# Recognizing a mixed acidic and nonpolar site on a DUF7878 protein

A surface that places carboxylates beside hydrocarbon poses a chemical problem. A binder gains by covering the nonpolar groups, but pays for stripping water from any charge it leaves without a partner. Such a site lies on a DUF7878 domain-containing protein from Bacillales, approached here with a 68-residue helical minibinder.

Target sequence: MNIIETKHTNANNITFEYEFTSKSESISNKQRADVPSILAVEALFIIKINDERYFEAELAILEFYKALFEWKTKVRDNFVPEFHYYTIEYGEYEDGALISLWPFSHQAKVTSIWAEADLHNVFERDYVVAAFCALEQRLREDIEGYFHIDLKYFLQHIPEHIPYFDDEEAT

Starting binder: GMSVAELIRAAFKLAVQIMEAKGDSAKQKALREQLNETIAELRKKSKNPKHVELVVYYVEDSLAKAAQ

All structures and outcomes here are computational predictions, and none comes from an assay. Each mutant is built on the baseline, the best design up to that point, and compared with it. Substitutions always belong to the binder.

## Helix 1 and its partners in helix 3

The first mutant is A15V/S62E. Binder A15, in helix 1, rests on target P36, while S62, in helix 3, touches the same proline and hydrogen-bonds to target D34. The mutant is far inferior by the score. V15 still meets P36, but E62 sets a negative charge beside D34, probably trading a hydrogen bond for repulsion.

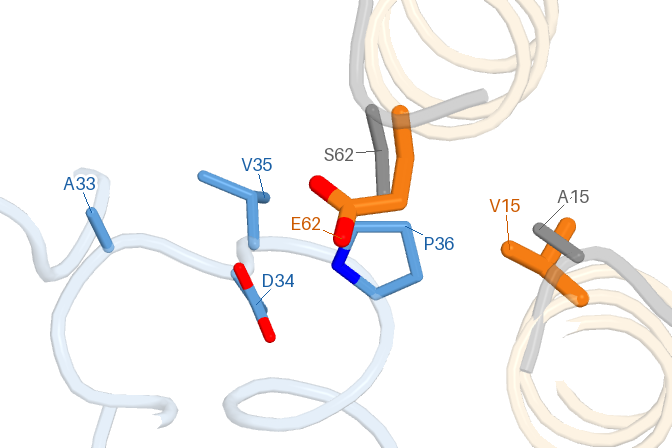
S62E and A15V near target D34 and P36, with old side chains gray, new ones orange and target residues blue. Here and below, any dashes link polar atoms that lie close in one sampled model; the description keeps to bonds found in a majority of the models.

In R9K/H51Y, the outgoing arginine forms salt bridges with target E42 and E89 and a hydrogen bond to the backbone of target E58. The histidine, in helix 3, bonds to the backbone of target I88 and lies against I88, Y90 and G91. The score rates this pair inferior. Y51 keeps the backbone bond and shifts from Y90 to target H161, while K9 retains only the E42 bridge among its polar links. The thinner network may be the cost.

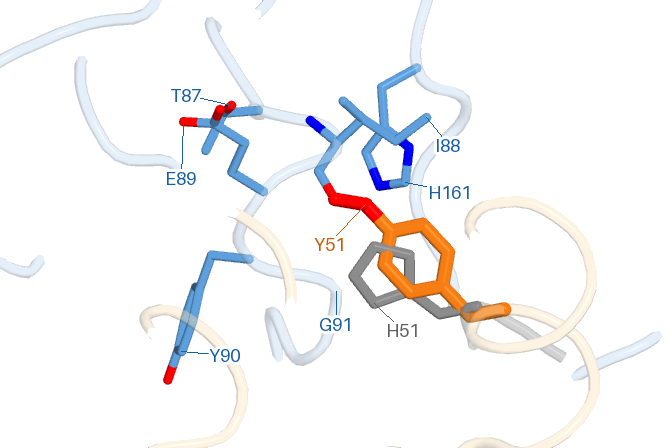
H51Y beside target I88, Y90, G91 and H161.

R9E/V16L alters the same arginine and a helix 1 valine that covers target P36 and S37. The result is far inferior. E9 faces the like charge of E42, L16 loses P36, and binder S62 releases D34. Charge reversal among carboxylates is a likely cause.

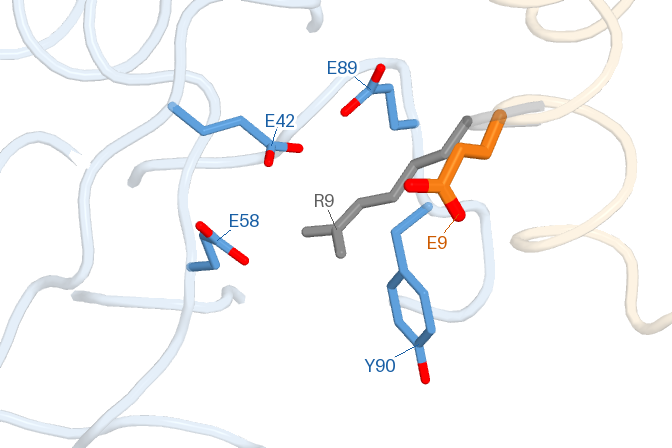
R9E near target E42, E58 and E89.

R9E/V16I replaces those two residues again, with their salt bridges and nonpolar contacts, and is inferior by the score, though less severely. E9 finds no stable partner, but I16 holds both P36 and S37. Since only position 16 distinguishes the two mutants, a β-branched side chain seems to fit there better than leucine.

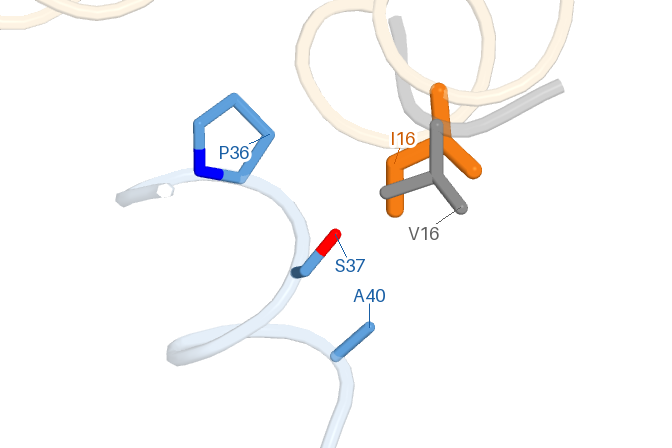
V16I beside target P36, S37 and A40.

R9K/H51N/V52A revisits the bridging arginine and the histidine on target I88, adding a helix 3 valine with no lasting target contact. This mutant is superior by the score, and all three substitutions enter the baseline. K9 now reproduces every arginine contact. N51 keeps the I88 backbone bond and adds one to target Y93, binder N48 settles on target G91, and A52 stays clear. A compact amide may suit this loop better than a ring, although no substitution can be credited alone.

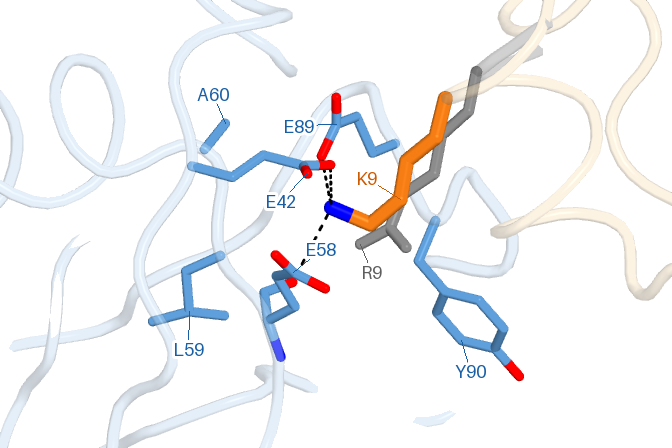
R9K among target E42, E58 and E89.

## The margins of the helical face

I8F/K50L changes a helix 1 isoleucine lying on target E89 and a helix 3 lysine with no steady partner in the new baseline. By the score it is far inferior. F8 still touches E89, L50 touches nothing consistently, and binder K47 loses its backbone bond to target E92. These small shifts do not explain so large a drop.

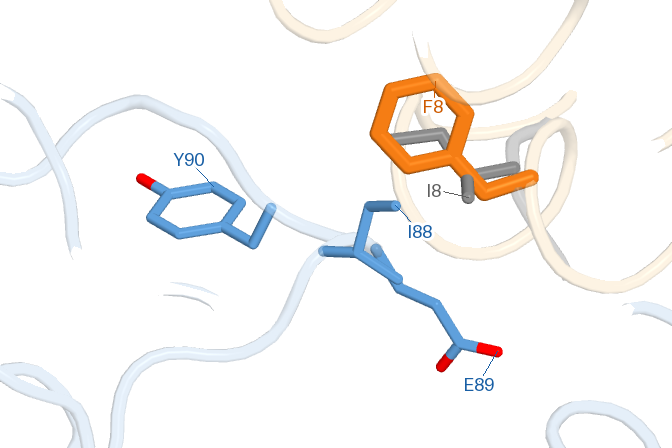
I8F near target I88, E89 and Y90.

K13E/S62E acts on helix 1's other salt bridge to target E42 and on the serine bonded to D34. The mutant proves far inferior, and no reliable bound arrangement is predicted. Both new carboxylates would face acidic target residues, so repulsion is plausible.

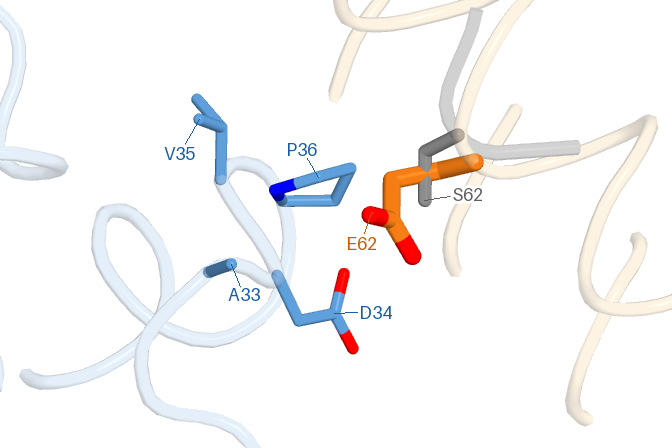
S62E near target D34, V35 and P36.

In M19T/K50I, the helix 1 methionine only grazes target D34 and S37, and the lysine is unengaged. The score is essentially unchanged, and the baseline stands. T19 has no regular contact, I50 reaches target Y164, and the K47 backbone bond disappears. Both positions appear peripheral.

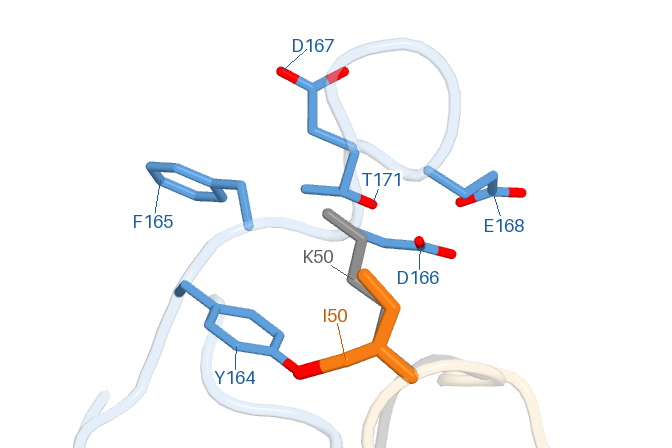
K50I near target Y164 and F165.

K50R/V59I pairs that free lysine with a helix 3 valine that skims target P36. This mutant comes out level with the baseline and is not retained. R50 meets target I162, I59 remains marginal, and binder F12 slips off I88. A new contact at the rim evidently need not bring a net gain.

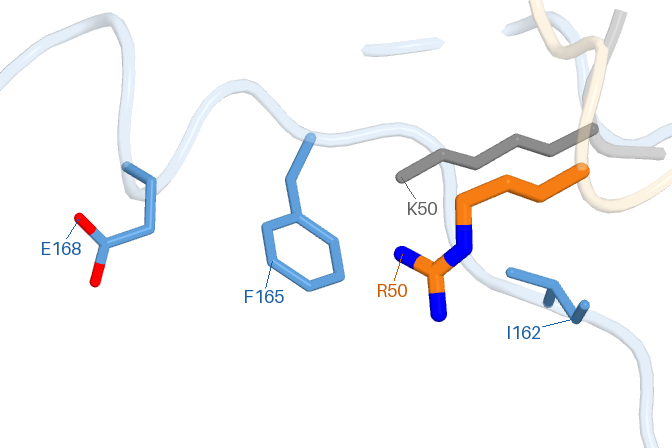
R50 from the K50R substitution near target I162, F165 and E168.

## Helix 3 and the surface around target I88

N51D/S62T exchanges the asparagine bonded to target I88 and Y93 and the serine bonded to D34. The score places it far below the baseline. D51 makes only glancing contacts, T62 touches D34 and P36 without a hydrogen bond, and binder K9 loses E89 and the target E58 backbone. Aspartate lacks asparagine's donor group and adds charge near an acidic loop, while threonine's methyl may misalign its hydroxyl.

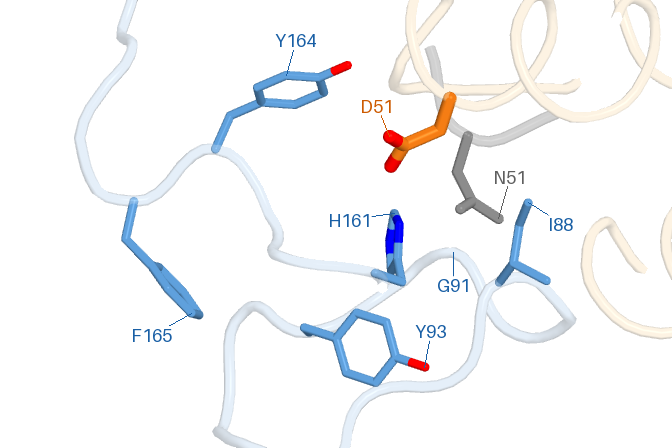
N51D near target I88, G91 and Y93.

K9L/V55W/S62Q replaces the lysine bridging target E42 and E89, a helix 3 valine on I88, and the serine at D34. It is far inferior by the score, with no dependable placement on the target. Leucine cannot compensate the carboxylates, and the two larger side chains may crowd the interface.

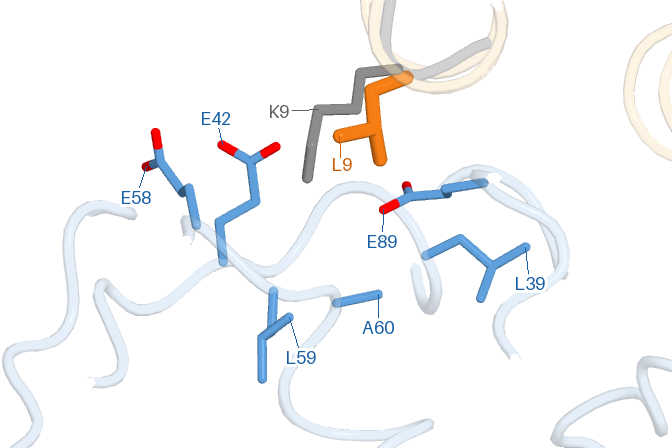
K9L, overlaid on the baseline's pose, near target E42, E58 and E89.

K50Y/Y58L changes the unengaged lysine and a helix 3 tyrosine spanning target V35, I88 and P159. Against the baseline, it is far inferior. Y50 reaches target Y164 and binder N51 gains a bond to H161, but L58 touches only V35. Leucine is probably too short to cover the patch that the ring spans.

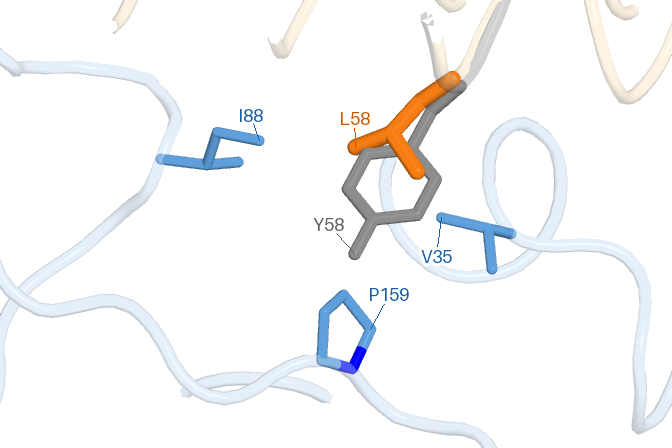
Y58L beside target V35, I88 and P159.

F12V/N51W involves the helix 1 phenylalanine lying across target P36, L39, I88 and E89, and the asparagine bonded to I88 and Y93. The mutant is inferior by the score. V12 keeps P36 and L39 and adds A40, but loses I88 and E89. W51 retains the backbone bond and spreads toward target H161 and P163, without the Y93 bond. Extra contact at the edge apparently fails to repay the loss of the central ring or the compact amide.

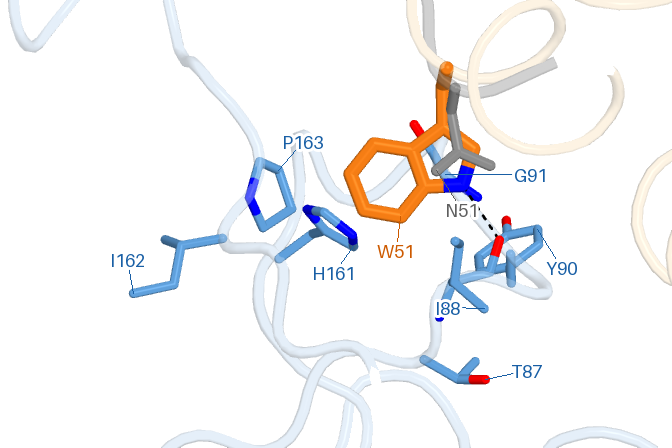
N51W near target I88, Y90, G91, H161 and P163.

## The binder's loop and the neighbouring helices

In A5Y/K9H/N48T, the helix 1 alanine brushes target E89 and Y90, the lysine bridges E42 and E89, and the loop asparagine bonds to the backbone of G91. The score is far inferior to the baseline's. Y5 reaches target W114 and the E58 backbone, H9 offers hydrogen bonds in place of salt bridges, and T48 touches G91 and E92 without bonding. A largely neutral histidine is probably a poor counterion for these acids.

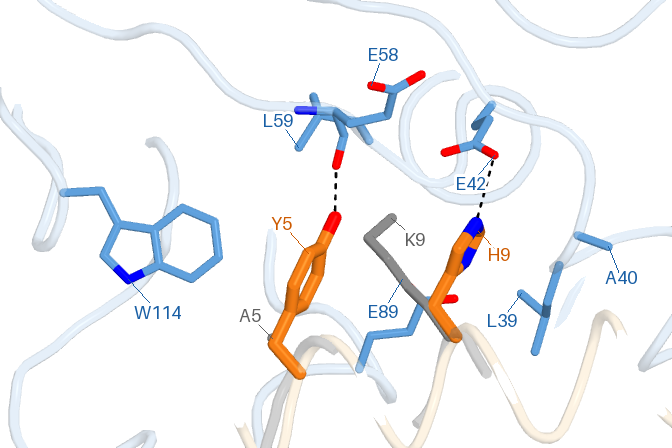
K9H and A5Y near target E42, E58, E89 and W114.

K9R/N48K/L54A alters the same lysine and asparagine, together with a helix 3 leucine resting on target I88. It ranks as inferior. R9 preserves the lysine's interactions, K48 leaves G91 for target E92 and D166, and A54 no longer reaches I88. The lost backbone bond and nonpolar cover are likelier causes than the arginine.

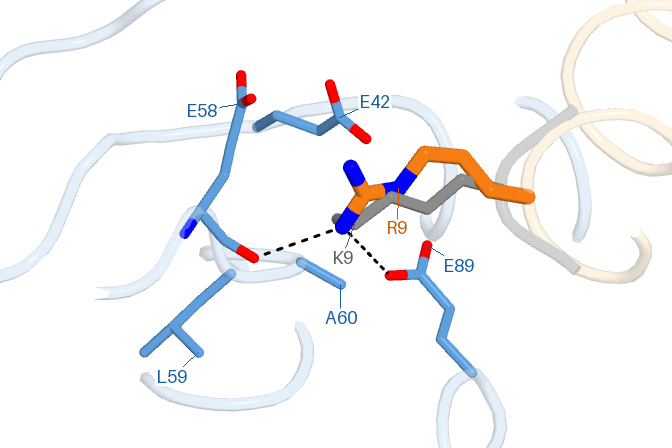
K9R among target E42, E58 and E89.

V4Y/N48K combines a helix 1 valine just within reach of target E89 and E92 with the asparagine on G91. By the score, the pair is far inferior. Y4 lies on G91 and E92, and K48 gains a salt bridge to target D166 and a backbone bond to E92. Binder N51, however, trades its I88 backbone bond for one to Y164, suggesting that the new contacts draw this region out of register.

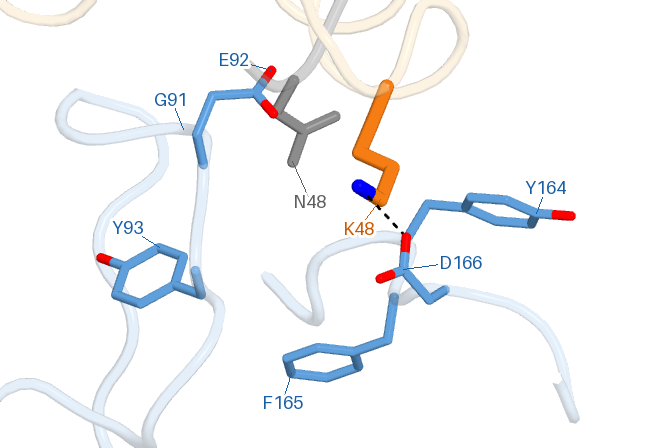
N48K near target G91, E92 and D166.

V16A/S62R changes the valine on target P36 and the serine bonded to D34. This mutant is far inferior, and its position on the target is uncertain. Arginine could in principle pair with D34, but it may be too long here, and alanine offers the proline less cover.

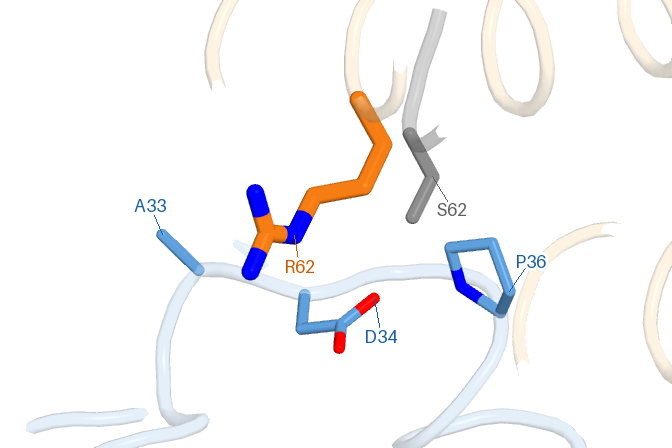
S62R near target A33, D34 and P36.

M19S/K47E/V55N replaces the methionine at the edge of target D34 and S37, the loop lysine that lies on E92 and bonds to it through the backbone, and the valine on I88. The score marks it far inferior, and no convincing complex emerges. An acid beside E92 and a polar amide against I88 are both plausible liabilities.

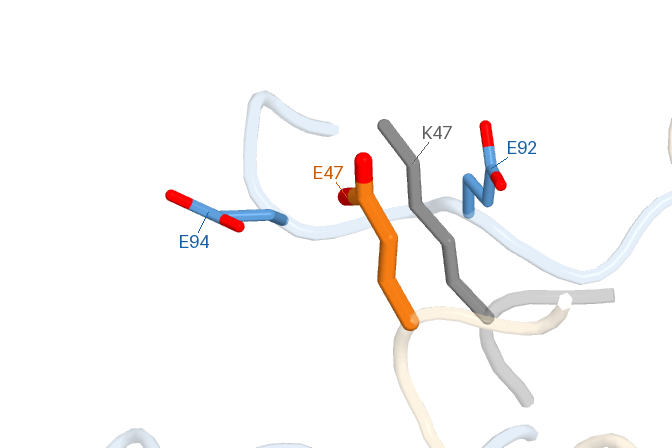
K47E near target E92 and E94.

S46E/K50E changes a loop serine in faint contact with target E92 and the unengaged helix 3 lysine. The mutant is superior by the score, and both substitutions are kept. E46 only grazes G91, and E50 has no steady partner. Binder A5 settles on E89, while F12 leaves it and K47 loses its backbone bond. The contacts do not explain the gain, which might arise within the binder itself.

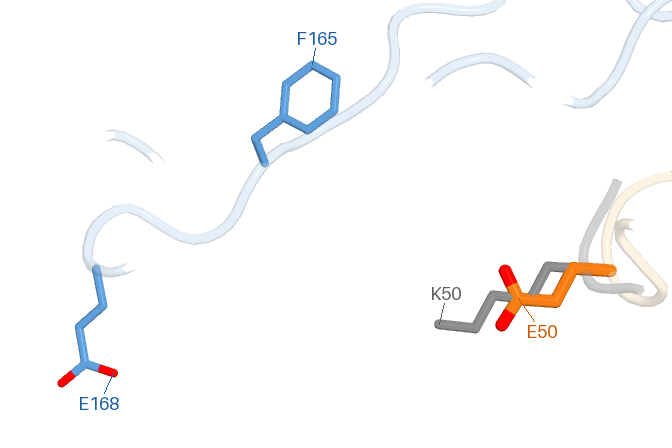
K50E near target F165 and E168.

## The whole interface

The best design carries R9K/S46E/K50E/H51N/V52A. It is far superior to the start by the score, and its interface is predicted with confidence.

Final binder: GMSVAELIKAAFKLAVQIMEAKGDSAKQKALREQLNETIAELRKKEKNPENAELVVYYVEDSLAKAAQ

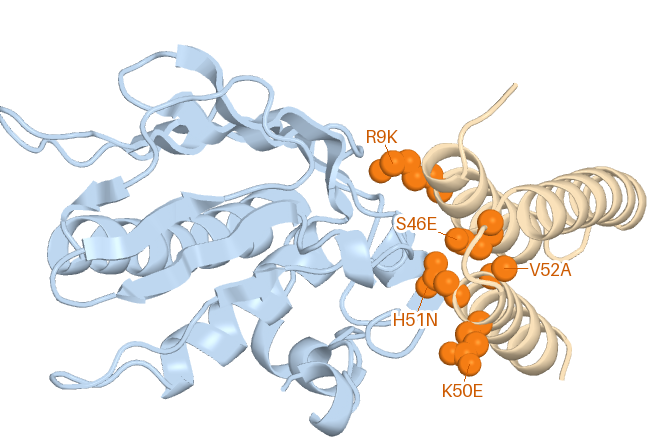
The final complex, with the target pale blue, the binder pale orange and side chains that differ from the start as orange spheres.

Because every mutant combines substitutions, the preferences at single positions are inferences. The predictions favor a cation at binder position 9, lysine or arginine, to bridge target E42 and E89, with binder K13 also engaging E42. They favor aromatic rings at binder positions 12 and 58, supported by I8, A15, V16, L54 and V55, to cover target V35, P36, L39, I88 and P159. Small hydrogen-bond donors complete the fit: binder N48 and N51 for the backbone of target G91 and I88, and binder S62 for target D34.

The predictions disfavor acids facing the target's carboxylates, at binder positions 9, 13, 47, 51 and 62, although glutamates are accommodated at the peripheral positions 46 and 50. They also argue against shrinking the nonpolar centre, enlarging S62, or giving up the backbone hydrogen bonds for extra contacts at the rim.